Interviewer: The target is Immunity protein 35 from Streptosporangium: MPPHFFHNGPSRDEIIRVAEALQGELALRNIPADVHEVIQGQALVSVYYGLVAHTNGRFIWWISPEPSRGGGLLRTYARSPARAAARLAIHHEVVQSRPLAELTELPHSRSPADLVVARHALRV

The starting design is a 92-residue minibinder: SAEELRRRQMRDALETFRELIKILVETLKKLIKEPNPGNAEEALGYFSMVRGAWEYIAERYPEAKEEVTREFKAAAKLFKAKMKEAAELMRQ

Predicted starting complex, target first:
């Protein structure tokens, strides 16, 4: 886990500008996201359930939705808002589709209606 | 194509990893010039990011694993040496 505080790093305003640039790049790809206030030298950009980007004003990173073979967490790092948004768009598709694939592999569901409801709930 | 997208993503990850190493080196130089706990914490932060980028590439792009591991080991050796040097300077 990166430290929460970067000594002599970008200012609060600079960090927010990077987060807002990422939000703008995601909006160009029709992906709405929320920017959250700076805490301990980082801003957060919420893209989807379980997909939250961090920035310190110099880099952007998030936990990859693709699991490690050892079960640990992998982090994706990007140098700029545009590069981050491109990668996040791909990961956004991954998180949106994963529960659907899991549901289609549940052969002992009690009701077909449960599968339909679960599918619709995962589209948000 | 899916192969071209994967290659572009790998190239981007490698460029990011190498930029993180460059920033780490700059941060270590600053730490030695001005030894203090804040600069040490910043260097630790960027080393953590270098390690994370290495782990991601080694896991997701096995074809690049040997290369990035070599680069990571060099960065880690430099990091350890400079953190030790900084600790000695701060005791003065």
């Amino acid at each position: 886990m990166p430290p929460h505080f970067f000594h002599n790093g970008p200012s609060r305003d600079e960090i927010i500008r990077v987060a807002e640039a990422l939000q703008g790049e995601l909006a160009l790809r029709n992906i709405p996201a929320d920017v959250h206030e700076v805490i301990q030298g980082q801003a957060l950009v919420s893209v989807y359930y379980g997909l939250v980007a961090h920035t310190n004003g110099r880099f952007i990173w998030w936990i990859s939705p693709e699991p490690s073979r050892g079960g640990g967490l992998l982090r994706t790092y990007a140098r700029s808002p545009a590069r981050a948004a491109a990668r996040l768009a791909i990961h956004h598709e991954v998180v949106q589709s994963r529960p659907l694939a899991e549901l289609t592999e549940l052969p002992h569901s009690r009701s077909p209606a449960d599968l339909v409801v679960a599918r619709h709930a995962l589209r948000v | 194509s899916a192969e071209e997208l994967r290659r572009r993503q790998m190239r981007d990850a490698l460029e990011t990893f190498r930029e993180l190493i460059k920033i780490l080196v700059e941060t270590l130089k600053k730490l030695i010039k001005e030894p203090n706990p804040g600069n040490a914490e910043e260097a630790l932060g960027y080393f953590s990011m270098v390690r994370g980028a290495w782990e991601y590439i080694a896991e997701r792009y096995p074809e690049a694993k040997e290369e990035v591991t070599r680069e990571f080991k060099a960065a880690a050796k430099l990091f350890k040496a400079k953190m030790k040097e900084a600790a000695e300077l701060m005791r003065q």

Where do they meet?

Designer: The binder's first two helices lie across target strands bearing Trp61 and Tyr77, a helix bearing Arg83 and Arg87, and loops that include Phe59, Glu66 and Leu74. Every structure and outcome here comes from computer prediction, with no lab measurement. Each step is compared with the parent sequence, meaning the best design so far.

Interviewer: Binder Tyr56, on helix 2, rests against target Leu74 and Arg75. What does Y56K do to affinity?

Designer: It lowers predicted affinity sharply, so tyrosine stays. The variant has no reliable pose, but a positive charge may be unwelcome near the target's arginines.

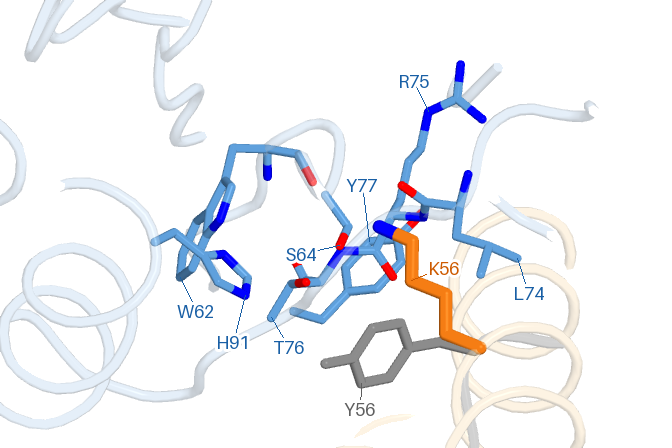
Y56K overlaid on the parent's pose, with the old side chain gray, the new one orange, and target residues including Leu74, Arg75 and Tyr77 blue. In every panel, a dashed line is a polar contact in that particular model; the discussion ignores those that don't recur across predictions.

Interviewer: Binder Asp12, on helix 1, forms a salt bridge with target Arg83. True or false: D12T binds less tightly.

Designer: True, far less tightly in the prediction, and it is dropped. Its placement is uncertain; plausibly, a short, neutral threonine gives up the charge pair and offers little in return.

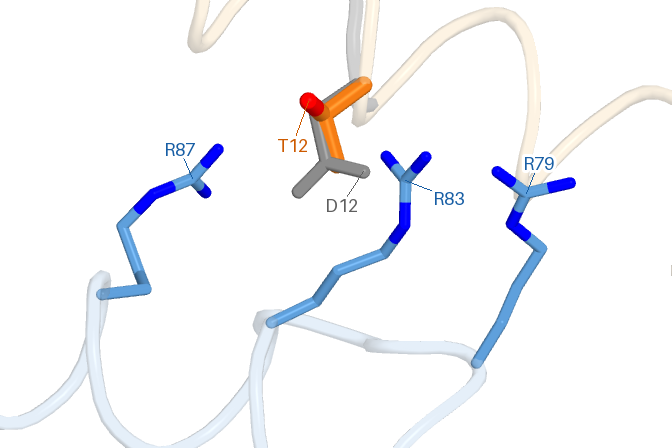
D12T overlaid on the parent's pose, with target Arg79, Arg83 and Arg87.

Interviewer: Binder Tyr46, on helix 2, touches target Phe6 and Phe59 and hydrogen-bonds to Asn56. Does Y46L impair binding?

Designer: Yes, predicted binding is impaired, so the parent sequence stands. No dependable pose emerges, though leucine can supply neither the ring nor the hydroxyl.

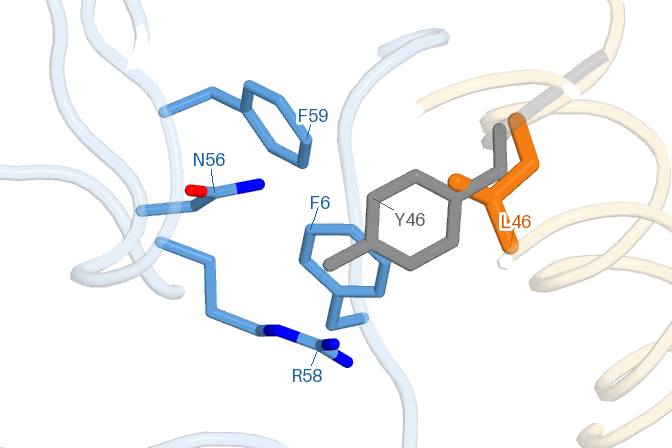
Y46L with target Phe6, Asn56, Arg58 and Phe59.

Interviewer: Binder Glu55, on helix 2, only grazes target Leu74. Would you expect E55L to destabilise the complex?

Designer: Yes, the complex is predicted to be less stable, and glutamate stays. The variant cannot be placed reliably, and so faint a contact doesn't explain the loss.

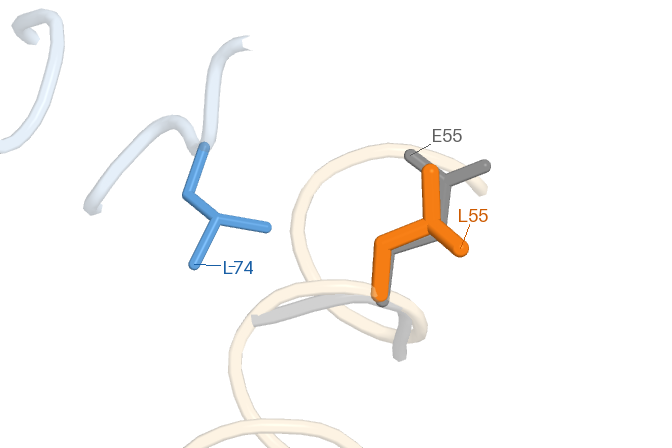
E55L with target Leu74.

Interviewer: Y46F removes the binder hydroxyl that reaches target Asn56 and retains the ring. Keep, cut, or indifferent?

Designer: Cut; computed binding worsens greatly, with no trustworthy pose. Both replacements for Tyr46 lack the hydroxyl, which suggests the hydrogen bond matters, though that doesn't explain why phenylalanine fares worse.

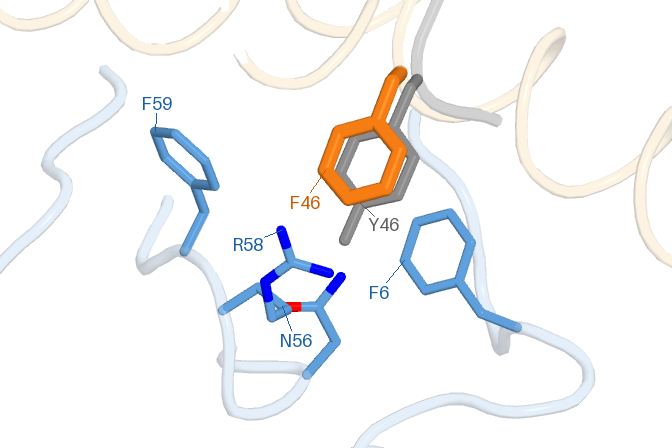
Y46F with target Phe6, Asn56, Arg58 and Phe59.

Interviewer: Binder Leu44, on helix 2, has no lasting contact with the target. Tell me what L44K does to affinity.

Designer: It raises predicted affinity greatly, and this becomes the parent sequence. Lys44 makes no lasting contact either. Elsewhere, binder Ala53 now meets target Tyr77, while binder Tyr56 leaves target Arg75. The effect may be indirect, perhaps through how the helices settle.

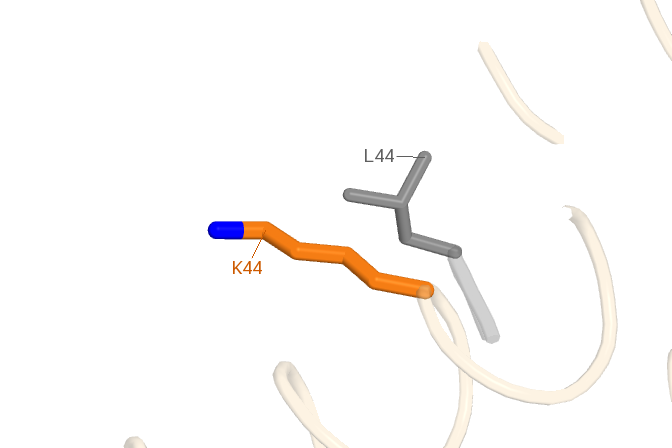
L44K, with no target residue near enough to draw.

Interviewer: Binder Ile23, on helix 1, lies against target Arg58 and Phe59. True or false: I23T binds less tightly.

Designer: False; it is predicted to bind more tightly and is carried forward. Thr23 keeps the contact with target Phe59. A smaller, polar side chain may be better suited beside the charged Arg58.

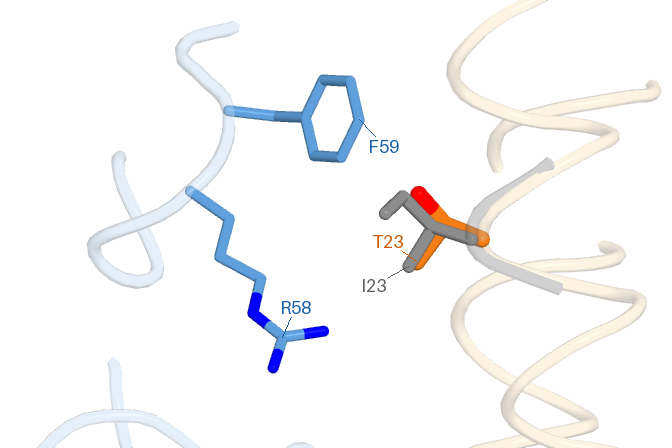
I23T with target Arg58 and Phe59.

Interviewer: On binder helix 2, Gly38 brushes target Phe6, His7 and Asn8. Binder Arg60 salt-bridges to target Glu66 and hydrogen-bonds to the backbone there and at Pro67. Does G38H+R60M impair binding?

Designer: No; modelled binding is left intact, though neither substitution is adopted. His38 finds no steady partner, Met60 leans on target Glu66, and binder Gln9 gains a hydrogen bond to target Arg87. The salt bridge looks dispensable, unless the changes offset each other.

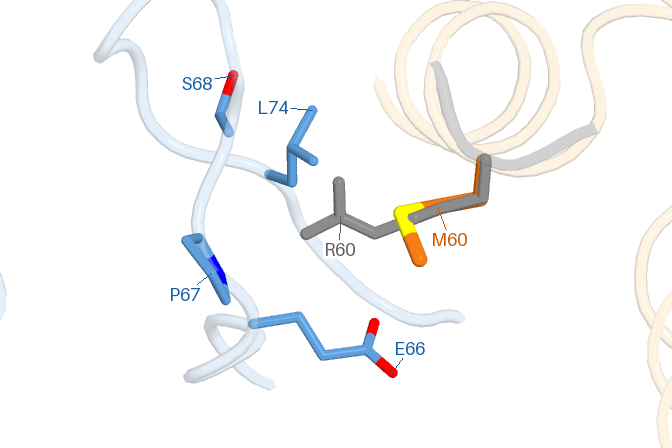
R60M with target Glu66, Pro67, Ser68 and Leu74.

Interviewer: Binder Tyr56 now hydrogen-bonds to target Glu66 and touches Leu74. Would you expect Y56F to destabilise the complex?

Designer: No, predicted stability stays about the same, and tyrosine remains. Phe56 contacts target Thr76 and Arg87 instead, and binder Glu59 picks up target Ser68, which may compensate.

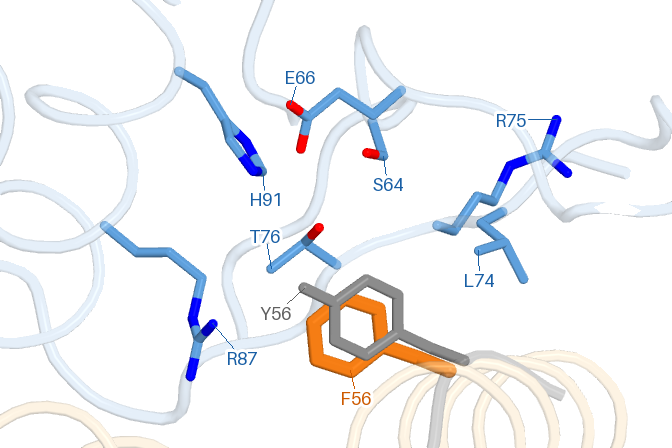
Y56F with target Glu66, Leu74, Thr76 and Arg87.

Interviewer: Back to binder Arg60 and its links to target Glu66 and Pro67. Give me a call on R60Y: keep, cut, or indifferent?

Designer: Indifferent; computed binding is flat, so arginine stays. Tyr60 keeps the backbone hydrogen bonds and lies against target Glu66, Pro67 and Leu74, while binder Gln9 again gains its bond to target Arg87. A positive charge seems unnecessary here.

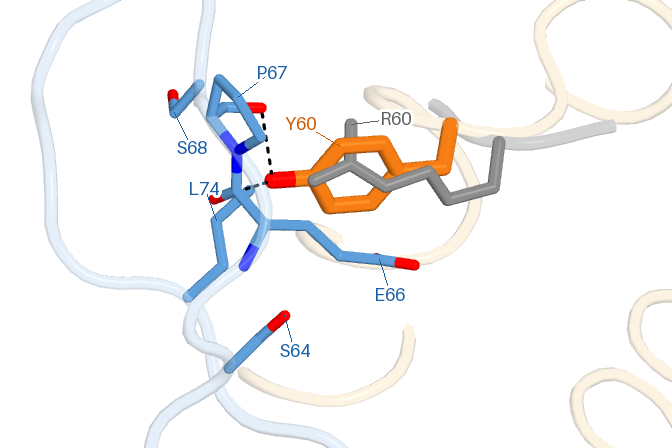
R60Y with target Glu66, Pro67 and Leu74.

Interviewer: On binder helix 1, Ala13 has no regular partner, and Glu15 pairs with target Arg79 and Arg83. What does A13D+E15D do to affinity?

Designer: It raises predicted affinity, and both substitutions join the parent sequence. Asp13 forms a salt bridge with target Arg87, and Asp15 preserves the existing pairs, although binder Arg60 now sits near the like-charged Arg87. Another acid probably suits this arginine cluster, but neither substitution can be credited alone.

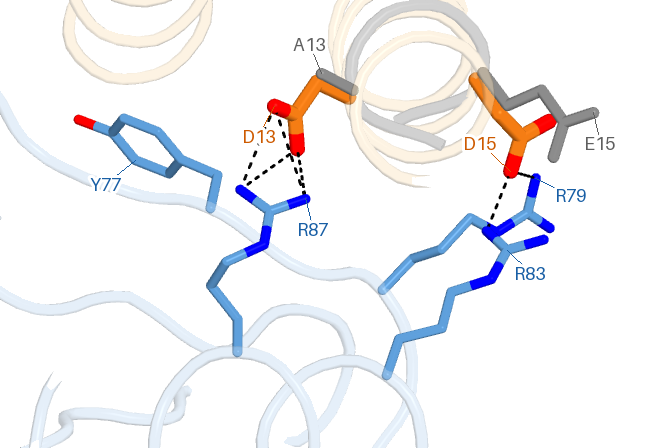
A13D+E15D with target Tyr77, Arg79, Arg83 and Arg87.

Interviewer: Also on helix 1, binder Leu20 nestles against target Phe59 and Tyr77, and binder Glu26 pairs with target Arg58. True or false: L20F+E26Y binds less tightly.

Designer: True, predicted binding is much weaker, and both are dropped. Phe20 keeps those neighbours and adds target Arg79, but Tyr26 loses the salt bridge and the binder shifts. Despite some new contacts, binder Asp15 parts from target Arg79, and binder Thr16 from target Phe59 and Ala78. Added bulk, lost charge or both could be responsible.

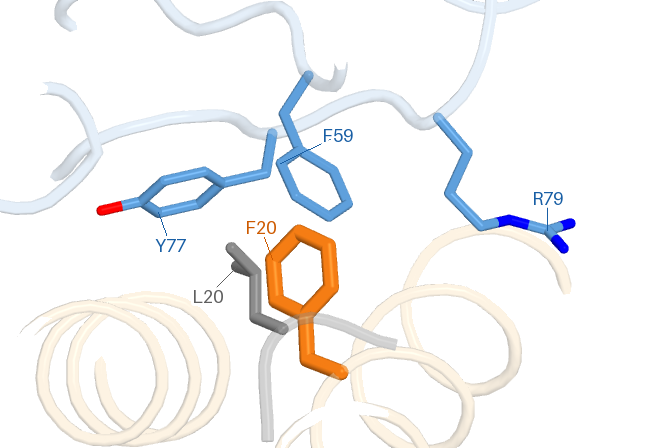
L20F with target Phe59, Tyr77 and Arg79.

Interviewer: Binder Glu59, on helix 2, touches target Leu74 and holds Arg69 through a salt bridge and backbone hydrogen bonds. Does E59D impair binding?

Designer: No; predicted binding is about the same, and glutamate stays. Asp59 loses the salt bridge but keeps the hydrogen bonds, which may be enough, and adds contact with target Ser68. Binder Tyr56 and Arg60 no longer press against target Glu66.

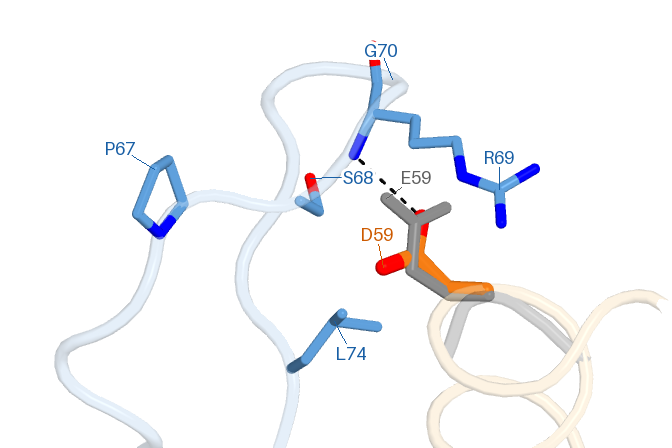
E59D with target Ser68, Arg69 and Leu74.

Interviewer: Binder Lys30, on helix 1, skims target His7 and Asn8. Would you expect K30Y to destabilise the complex?

Designer: No, modelled stability hardly changes, and the parent sequence stands. Tyr30 makes no persistent contact, so the position probably lies outside the working interface.

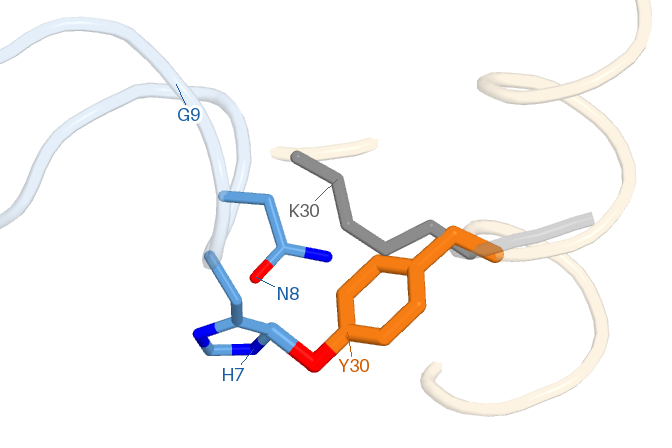
K30Y with target His7, Asn8 and Gly9.

Interviewer: Binder Glu19, on helix 1, bridges to target Arg58 and Arg79 and touches Phe59. Keep, cut, or indifferent on E19A?

Designer: Indifferent; predicted binding is flat, so it isn't adopted. Ala19 still touches target Phe59 and Arg79. The lost salt bridges may matter little because other binder acids serve those arginines.

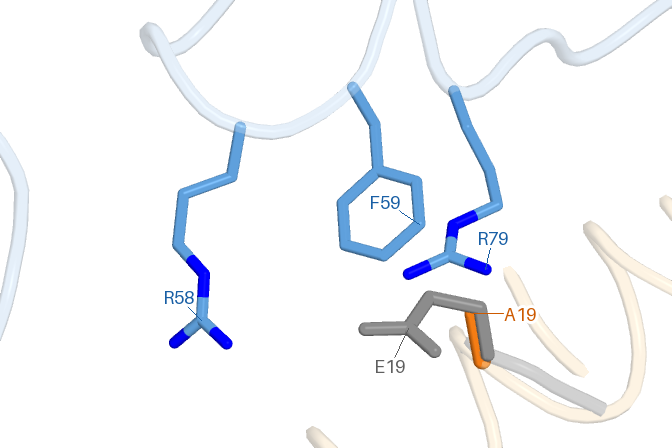
E19A with target Arg58, Phe59 and Arg79.

Interviewer: At this step, binder Tyr56 hydrogen-bonds to target Glu66 and Arg87 and rests on Leu74. Tell me what Y56S does to affinity.

Designer: It leaves predicted affinity roughly unchanged, and tyrosine stays. Ser56 bonds to the backbone of target Arg75. Binder Glu59 and Arg60 gain hydrogen bonds to target Ser68 and Ser64, while binder Gln9 loses one to target Arg87. The ring appears optional, so lysine's trouble may have been charge, although that was in a different parent sequence.

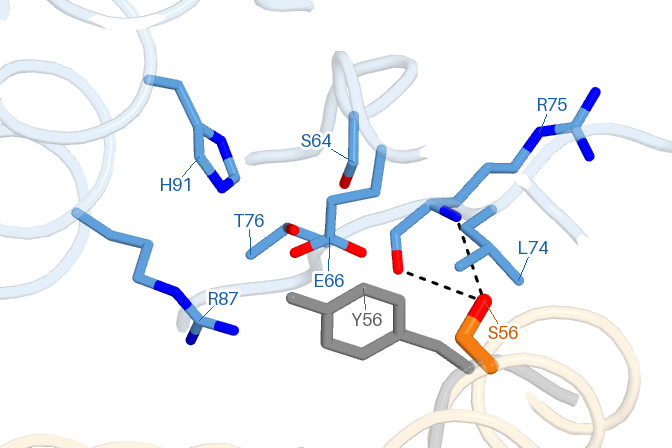
Y56S with target Glu66, Leu74, Arg75 and Arg87.

Interviewer: Binder Asp12 lies against target Arg83 and pairs with its charge. True or false: D12Y binds less tightly.

Designer: False; computed binding is roughly equal, and aspartate remains. Tyr12 still lies against that arginine. Its ring may compensate as threonine could not, or the improved parent sequence, now with Asp13, may be more forgiving.

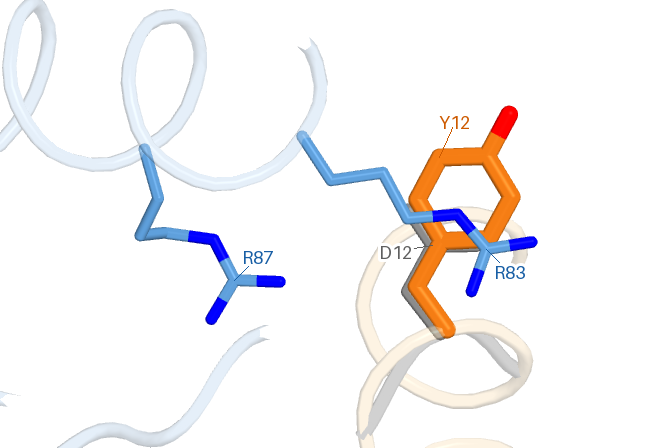
D12Y with target Arg83 and Arg87.

Interviewer: Binder Leu20 sits against target Phe59 and Tyr77. Does L20P impair binding?

Designer: Yes, predicted binding is severely impaired, so leucine stays. No credible pose results. Proline lacks the backbone hydrogen a helix needs, so it probably distorts helix 1 as well as removing leucine's packing.

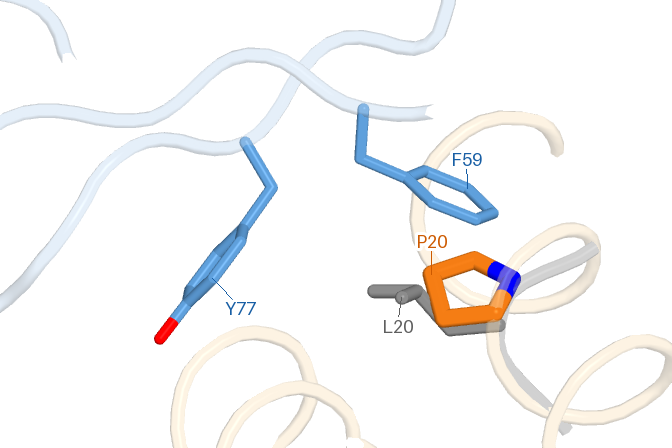
L20P overlaid on the parent's pose, with target Phe59 and Tyr77.

Interviewer: Which design comes out best?

Designer: The one carrying A13D+E15D+I23T+L44K, which has a confidently modelled interface and is predicted to bind far better than the start: SAEELRRRQMRDDLDTFRELIKTLVETLKKLIKEPNPGNAEEAKGYFSMVRGAWEYIAERYPEAKEEVTREFKAAAKLFKAKMKEAAELMRQ

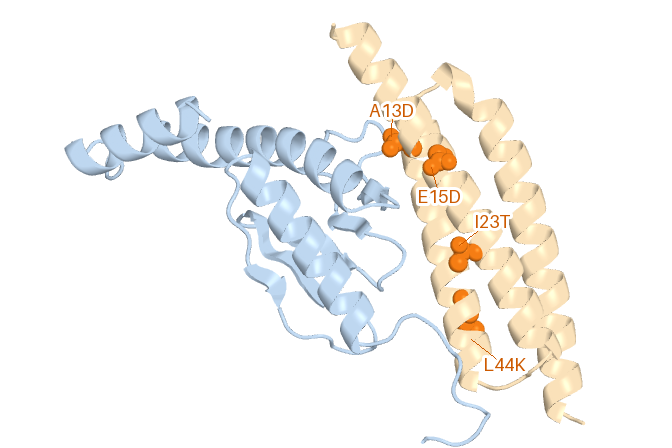
The final complex, with the target pale blue, the binder pale orange and the side chains that differ from the start as orange spheres.

Interviewer: What does this target want from a binder?

Designer: The predictions favor compact packing on target Phe59 and Tyr77, supplied by binder Thr16, Leu20, Met49 and Ala53. They favor tyrosine at binder position 46, with its hydroxyl reaching target Asn56, and threonine at 23, which hydrogen-bonds to target Arg58 in the final model. Away from the interface, they strongly prefer lysine to leucine at binder position 44.

They also favor an acidic helix 1 facing target Arg58, Arg79, Arg83 and Arg87, although some individual salt bridges can be spared in the best design. Binder positions 56, 59 and 60 meet the target loop from Glu66 to Leu74 and tolerate several side chains that retain packing or hydrogen bonds.

In the binder, they argue against proline at 20, leucine or phenylalanine at 46, and the L20F+E26Y pair. The same goes, at least in the starting design, for threonine at 12, leucine at 55 and lysine at 56.